# Nanobody substitutions against the polyketide-8 synthase acyl carrier protein

The target was the polyketide-8 synthase acyl carrier protein from Actinomycetes.

Target sequence: MTTGHEDGGIDAGIRDEIRRIVADIVEVDVEEIGWNSHFWDELKADSLQGIEILSALERRFRITIEQSALAVMHDVQNTYEVVVAALAAARAGAR

Starting nanobody, numbered sequentially along the chain: QVQLQESGGGLVQAGGSLRLSCAASGSISSMVIMGWYRQAPGKQRELVAHSFRRGGTIYADSVKGRFTISRDNAKNTVYLQMNSLKPEDTAVYYCNAARLVSGEELEDYWGQGTQVTVSS

Predicted structure:
Amino acid sequence: MTTGHEDGGIDAGIRDEIRRIVADIVEVDVEEIGWNSHFWDELKADSLQGIEILSALERRFRITIEQSALAVMHDVQNTYEVVVAALAAARAGAR
Amino acid sequence: QVQLQESGGGLVQAGGSLRLSCAASGSISSMVIMGWYRQAPGKQRELVAHSFRRGGTIYADSVKGRFTISRDNAKNTVYLQMNSLKPEDTAVYYCNAARLVSGEELEDYWGQGTQVTVSS
Repeated sequence: MTTGHEDGGIDAGIRDEIRRIVADIVEVDVEEIGWNSHFWDELKADSLQGIEILSALERRFRITIEQSALAVMHDVQNTYEVVVAALAAARAGAR
Repeated sequence: QVQLQESGGGLVQAGGSLRLSCAASGSISSMVIMGWYRQAPGKQRELVAHSFRRGGTIYADSVKGRFTISRDNAKNTVYLQMNSLKPEDTAVYYCNAARLVSGEELEDYWGQGTQVTVSS
């Protein structure tokens, strides 16, 4: 069931949650989204949907994501890294 | 467990440059994020730059175009090149690293900080 792209393998839960959020907002079947599917070029998300994805991630994970992070949030893998950075910032009290 | 140690801070005149280094006691290749934060007296710690394992970078608006973050995984070191320094860049600069491990547990590490003072 895993796509075989995970570093460490067991953090697929967060990646799967990101995938479901993106699928819902972009209005595609979740099965169409791989770990490296490009949100803008392949899934055709527009800039408003990018902001919606960012906001949904903030709510799901109780984090703050700078809008500048949209520039790197072009697939599930990169978005996962943005979420990890925001989780670390929230824990360190650097808000 | 990883220990981070910053170096390269000091006193510099406005317009000058400094290069900060952050040496890690263990491998940083598995760190999802390496970054720099800074804290001026009486203020909250703020993001300066993130370097992501997959190659992306994020900068605070106040440092874009002047600061550059880079990684050297072979040396377990992350750098911050700071150019065109301004008095408002005066702060203690902290190196940070983070990853998720099994069970989605966050592991994050912080250095002790290095002082940067920019005189006008």

Nothing here was measured experimentally; all structures and effects on binding are computational predictions.

## 1. Phe52→His and Asp108→Thr

In the nanobody's CDR2, Phe52 lay against target Glu81, Val82 and Ala85, while Asp108 in CDR3 formed a salt bridge with target Arg91. Replacing both was expected to hurt binding badly, and the mutant could not be placed reliably on the target. A more polar ring, the missing charge or both may have been responsible.

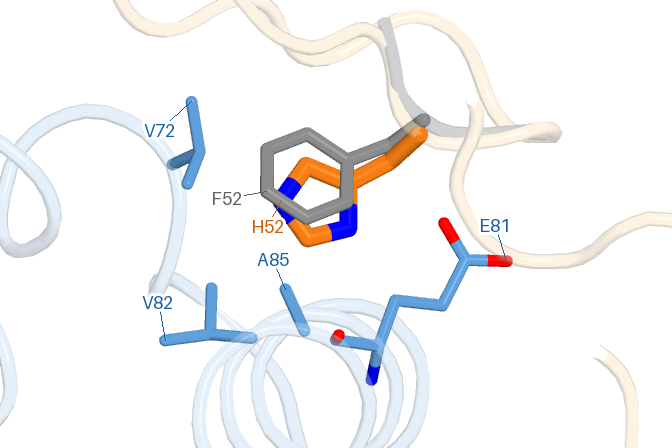
Phe52→His overlaid on the parent's pose near Val72, Glu81, Val82 and Ala85, with the old side chain gray, the new one orange and target residues blue. In every panel, a dashed line is a polar contact in that particular model; only those that persist from model to model count as bonds in the text.

## 2. Leu106→Ser

Leu106 in CDR3 rested on target Ala88 and Arg91, with a backbone hydrogen bond to the arginine. Serine was expected to hurt severely, and no convincing pose emerged. A short, polar side chain probably could not cover the alanine and the aliphatic stem of the arginine as leucine had.

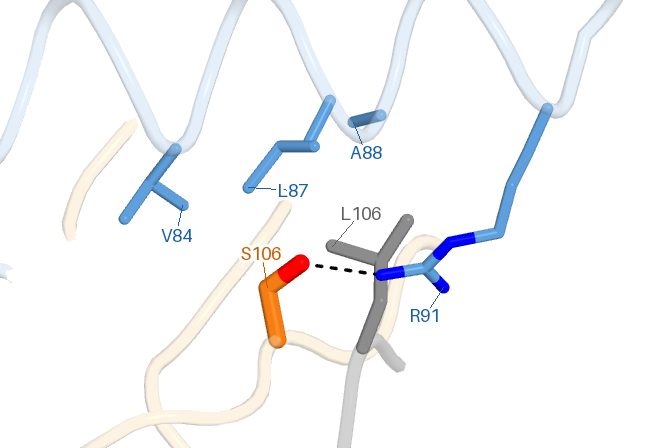
Leu106→Ser beside target Val84, Leu87, Ala88 and Arg91.

## 3. Gly56→Thr

Gly56 in CDR2 only grazed target Val72. This substitution was expected to hurt a great deal, leaving the binding pose uncertain. So faint a contact explains little, but the loop may have needed a backbone conformation or a close clearance that glycine allows.

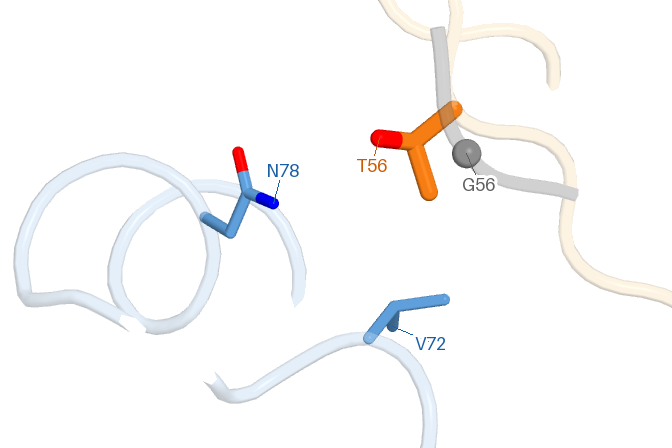
Gly56→Thr near target Val72 and Asn78.

## 4. Val32→Thr

Val32 in CDR1 sat against Glu81 and Val84 on a target helix. Threonine was expected to help, and this mutant became the parent sequence.

Thr32 kept both contacts. Elsewhere, nanobody Leu106 reached target Leu87, while Arg53 lost its salt bridge to target Glu81 and Arg54 stopped packing against target Asn78. Threonine retains valine's branched shape but adds a hydroxyl, which plausibly suited a spot between a charged and a nonpolar residue.

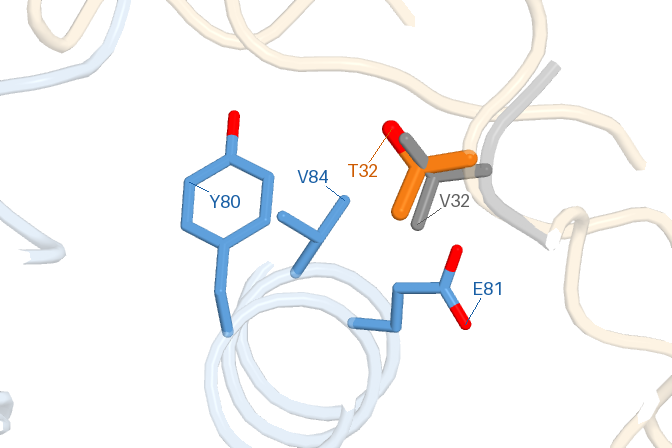
Val32→Thr beside target Tyr80, Glu81 and Val84.

## 5. Thr32→Asn and Gly103→Val

Thr32 contacted target Glu81 and Val84, and Gly103 in CDR3 just brushed target Asp11. Together, the substitutions were expected to hurt greatly.

Asn32 only skimmed target Tyr80, Glu81 and Val84, Val103 gained no real contact, and nanobody Glu104 left target Ile14. Asparagine may have fitted the helix poorly, or valine may have distorted CDR3; the pair did not separate these possibilities.

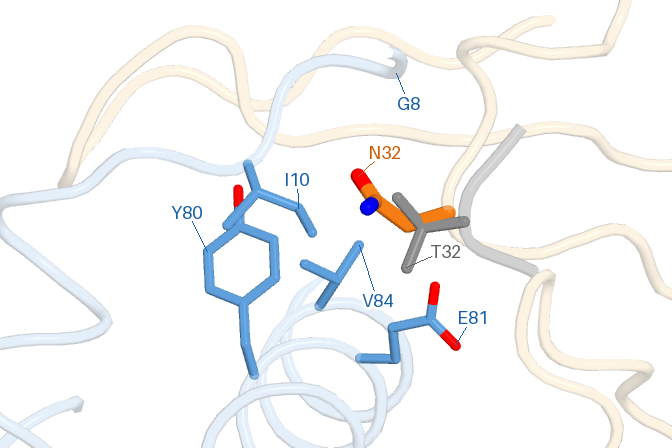
Thr32→Asn with target Gly8, Ile10, Tyr80, Glu81 and Val84.

## 6. Thr32→Tyr

Here the threonine resting on target Glu81 and Val84 was exchanged for an aromatic residue. The change was expected to hurt badly.

Tyr32 found no stable contact. Nanobody Ile33 took over Glu81 and Val84, and framework Tyr37 gained a hydrogen bond to the backbone of target Ala89. In CDR2, however, Phe52 left target Ala85 and Arg54 lost its hold on Glu81. The ring was probably too large for a site that suited valine and threonine.

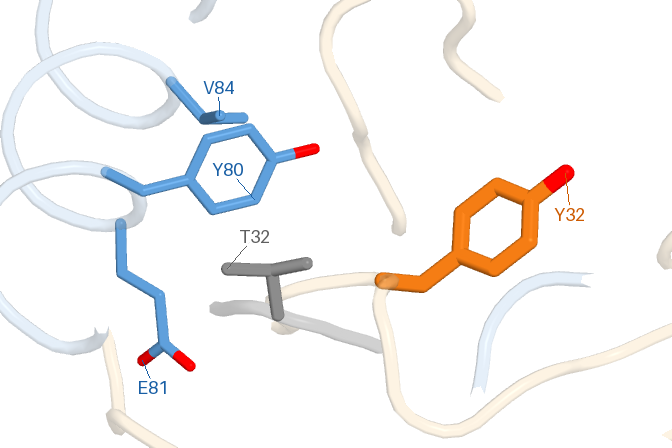
Thr32→Tyr near target Tyr80, Glu81 and Val84.

## 7. Ile58→Leu

Ile58 in CDR2 covered target Ala69 and Val72. Its isomer leucine was expected to help and was carried into the parent sequence.

Leu58 kept Ala69 and traded Val72 for target Ser68. Moving the branch point outward may have improved the fit to this helix, though the contacts did not clearly explain the gain. Indeed, nanobody Asp61 now lay near the similarly charged target Glu66, and Leu106 lost target Leu87.

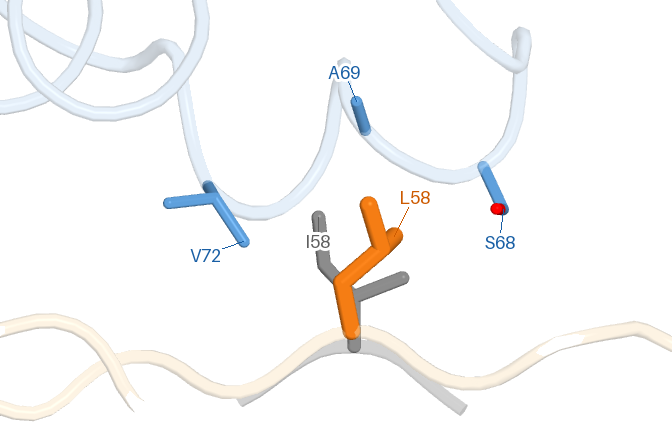
Ile58→Leu beside target Ser68, Ala69 and Val72.

## 8. Arg53→Ser

By this point, Arg53 in CDR2 made only glancing contact with target Glu81. Shortening it to serine was expected to hurt, so the parent sequence was kept.

Ser53 formed backbone and side-chain hydrogen bonds with Glu81, and nanobody Leu106 regained target Leu87. Meanwhile, nanobody Glu104 moved away from target Ile14 and Glu17. The local contacts did not account for the setback, which may instead have reflected the lost packing on Ile14.

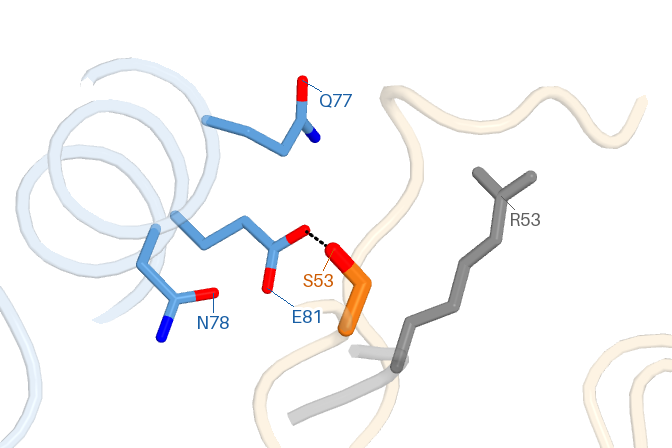
Arg53→Ser with target Gln77, Asn78 and Glu81.

## 9. Leu100→Ile

Leu100 in CDR3 occupied a hydrophobic patch formed by target Tyr80, Val84 and Leu87. Isoleucine was expected to make little difference and was not retained.

Ile100 swapped Leu87 for target Ile14, and nanobody Thr32 picked up Tyr80. The patch seemed broad enough to accept either isomer.

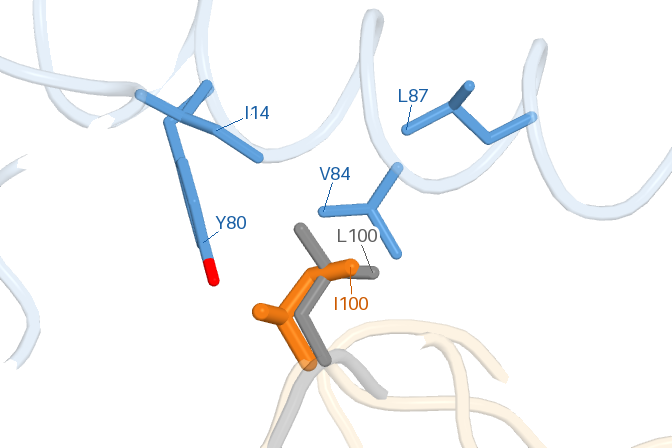
Leu100→Ile among target Ile14, Tyr80, Val84 and Leu87.

## 10. Phe52→Leu and Glu104→Leu

Phe52 spanned target Val72, Glu81, Val82 and Ala85. Glu104 in CDR3 lay on target Ile14, close to the negative charge of target Glu17. The double mutant was expected to help, and it became the parent sequence.

Leu104 packed against target Ile14 and Phe61, whereas Leu52 retained only Glu81. Nanobody Arg53 gained a backbone hydrogen bond to Glu81, and framework Lys64 hydrogen-bonded to target Ser68 as Leu58 withdrew from it. Replacing a repelled carboxylate with a hydrophobic group is an attractive explanation, but neither substitution was tried alone.

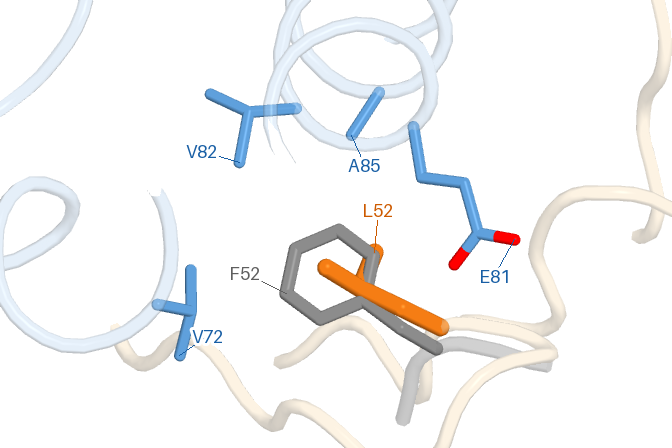
Phe52→Leu beside target Val72, Glu81, Val82 and Ala85.

## 11. Glu105→Asp

Glu105 in CDR3 had no persistent partner on the target. Aspartate was expected to leave binding essentially unchanged, and the parent sequence stood. Asp105 also made no lasting contact, so shortening the side chain while keeping its charge presumably mattered little.

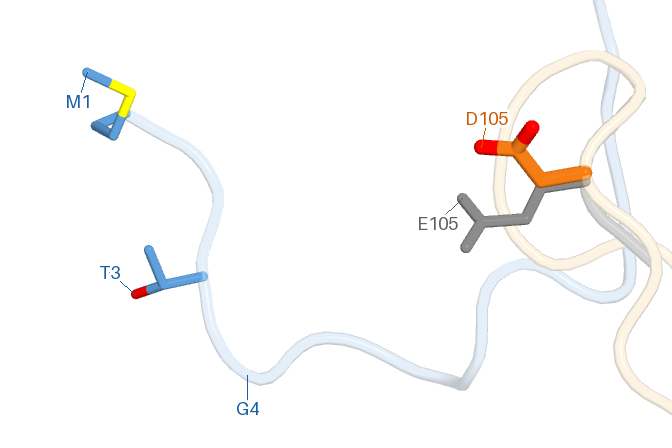
Glu105→Asp with target Met1, Thr3 and Gly4.

## 12. Arg53→Ser

In the current parent sequence, Arg53 engaged target Glu81 through a backbone hydrogen bond. This time serine was expected neither to help nor to hurt, and it was not adopted.

Ser53 preserved that bond and added one from its side chain. Unlike in mutant 8, the contact with target Ile14 survived, perhaps because nanobody Leu104 held it better than glutamate had. The effect of this substitution thus depended on the surrounding sequence.

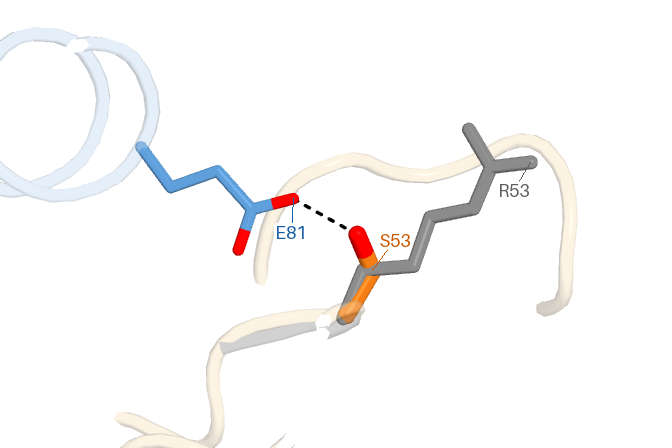
Arg53→Ser beside target Glu81.

## 13. Ser102→Gly

Ser102 in CDR3 made no consistent contact with the target. Removing its side chain was expected to have little effect, and serine stayed. Gly102 likewise had no partner, suggesting that this part of the loop contributed little directly.

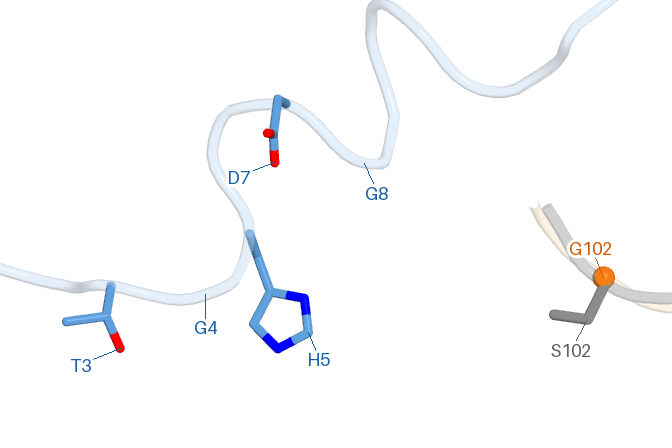
Ser102→Gly with target Thr3, Gly4, His5, Asp7 and Gly8.

## 14. Arg54→Ser

Arg54 in CDR2 formed a salt bridge with target Asp75 and a hydrogen bond with Asn36. It also lay along target Gln77, Asn78 and Glu81, with a backbone hydrogen bond to the last. Serine was expected to be roughly neutral, and the parent sequence was unchanged.

Ser54 kept the backbone bond and added a side-chain hydrogen bond to Glu81, giving up the rest. That bond may have compensated, or the arginine's polar contacts may have been worth little in competition with water.

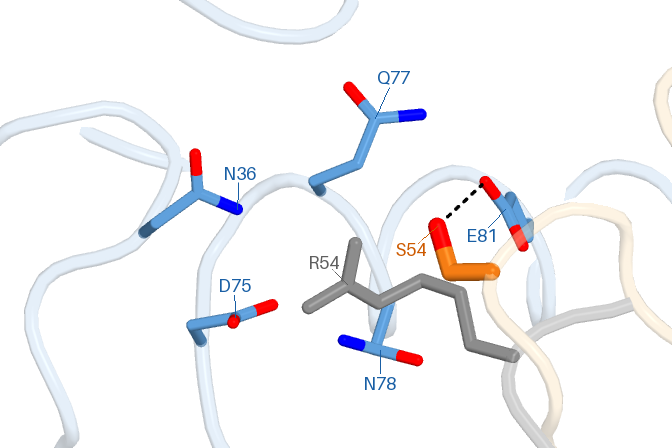
Arg54→Ser near target Asn36, Asp75, Gln77, Asn78 and Glu81.

## 15. Arg54→Ser and Glu105→Asp

This mutant altered both Arg54, which reached from target Glu81 to Asp75 and Asn36, and the unengaged Glu105. No appreciable change in binding was expected, and neither substitution was kept.

Ser54 again hydrogen-bonded to Glu81, Asp105 remained free, and nanobody Ile33 picked up target Val84. The two changes appeared no more useful together than apart.

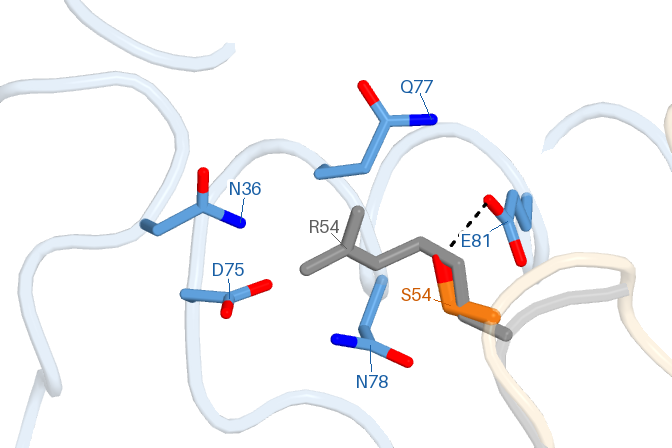
Arg54→Ser in the double mutant, with target Asn36, Asp75, Gln77, Asn78 and Glu81.

## 16. Arg53→Ser and Glu105→Asp

Arg53 had its backbone hydrogen bond to target Glu81, while Glu105 lacked a regular partner. The pair was expected to bind about as well as the parent sequence, which remained in place.

Ser53 bonded to Glu81 through both backbone and side chain, and Asp105 stayed unengaged. The preserved backbone bond may have been all this parent needed at position 53.

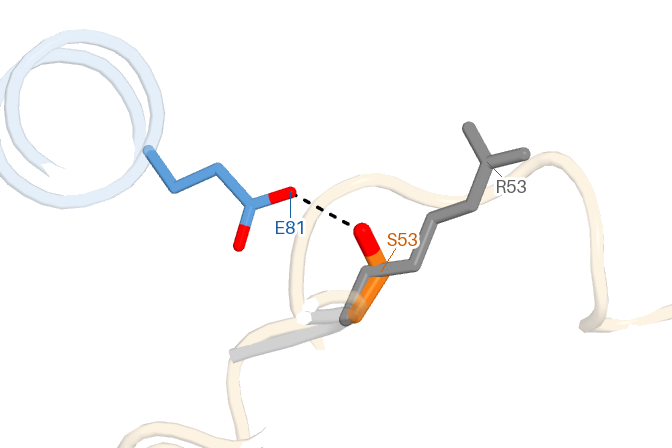
Arg53→Ser in the double mutant, beside target Glu81.

## 17. Ser102→Arg

Ser102, which had no steady hold on the target, was replaced with a long, positively charged residue. Binding was expected to stay much the same, so the substitution was dropped.

Arg102 just reached target Ile10 and formed no salt bridge. With glycine, serine and arginine all comparable, this position probably faced mostly solvent.

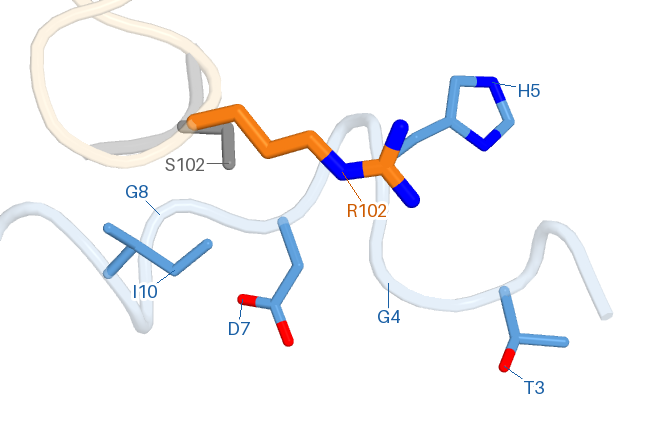
Ser102→Arg with target Thr3, Gly4, His5, Asp7, Gly8 and Ile10.

## 18. Thr32→Tyr and Gly56→Leu

Thr32 rested on target Glu81 and Val84, and Gly56 lightly touched target Val72. Enlarging both was expected to hurt severely, and the mutant was discarded.

Leu56 packed against target Val72, Asn78 and Glu81, and nanobody residues 33, 52 and 53 also gained packing. Yet Tyr32 again had no stable partner, Arg54 lost its hydrogen bonds to target Asn36 and Glu81, and Lys64 lost its bond to target Ser68. The added bulk may have displaced CDR2. Since tyrosine alone had been damaging in mutant 6, leucine's share was unclear.

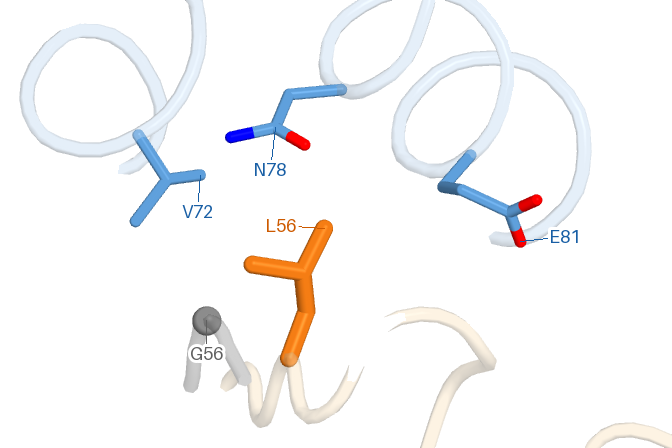
Gly56→Leu beside target Val72, Asn78 and Glu81.

## The best design and what the target favors

The best design was mutant 10, carrying Val32→Thr, Phe52→Leu, Ile58→Leu and Glu104→Leu. It had a confidently modelled interface and was expected to bind far better than the starting nanobody.

Final sequence: QVQLQESGGGLVQAGGSLRLSCAASGSISSMTIMGWYRQAPGKQRELVAHSLRRGGTLYADSVKGRFTISRDNAKNTVYLQMNSLKPEDTAVYYCNAARLVSGLELEDYWGQGTQVTVSS

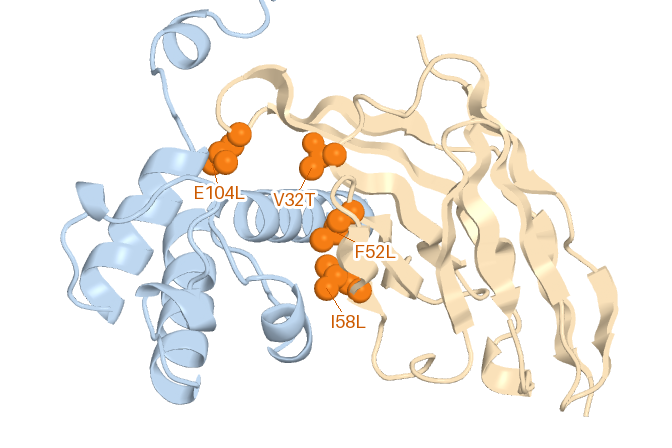
The final complex, with the target pale blue, the nanobody pale orange and side chains that differ from the start as orange spheres.

The predictions favored nonpolar coverage of the target helix running from Tyr80 to Ala92. Nanobody Leu106 on target Ala88 and Arg91 appeared especially important, and position 100 accepted leucine or isoleucine against target Tyr80 and Val84. Nanobody Ile33 and His50 covered target Ala85, framework Tyr37 and Trp110 met target Ala92, and Asp108 paired with target Arg91, although none of these was tested alone.

Beside target Glu81 and Val84, the predictions favored a small, branched residue at nanobody position 32, with threonine ahead of valine. Leucine was preferred at 58, against target Ala69. Leucines at 52 and 104 were favored as a pair, the latter reaching target Ile14 and Phe61. In the final background, either 53 or 54 could be arginine or serine, each keeping a backbone hydrogen bond to target Glu81, and the changes tried at 102 and 105 mattered little.

The predictions argued against a bulky ring at nanobody position 32, a small polar residue at 106, and replacing Gly56, at least with threonine. They also disfavored Phe52→His with Asp108→Thr, and Thr32→Asn with Gly103→Val. Overall, they favored well-fitted side chains on the target's helices over simply adding contacts.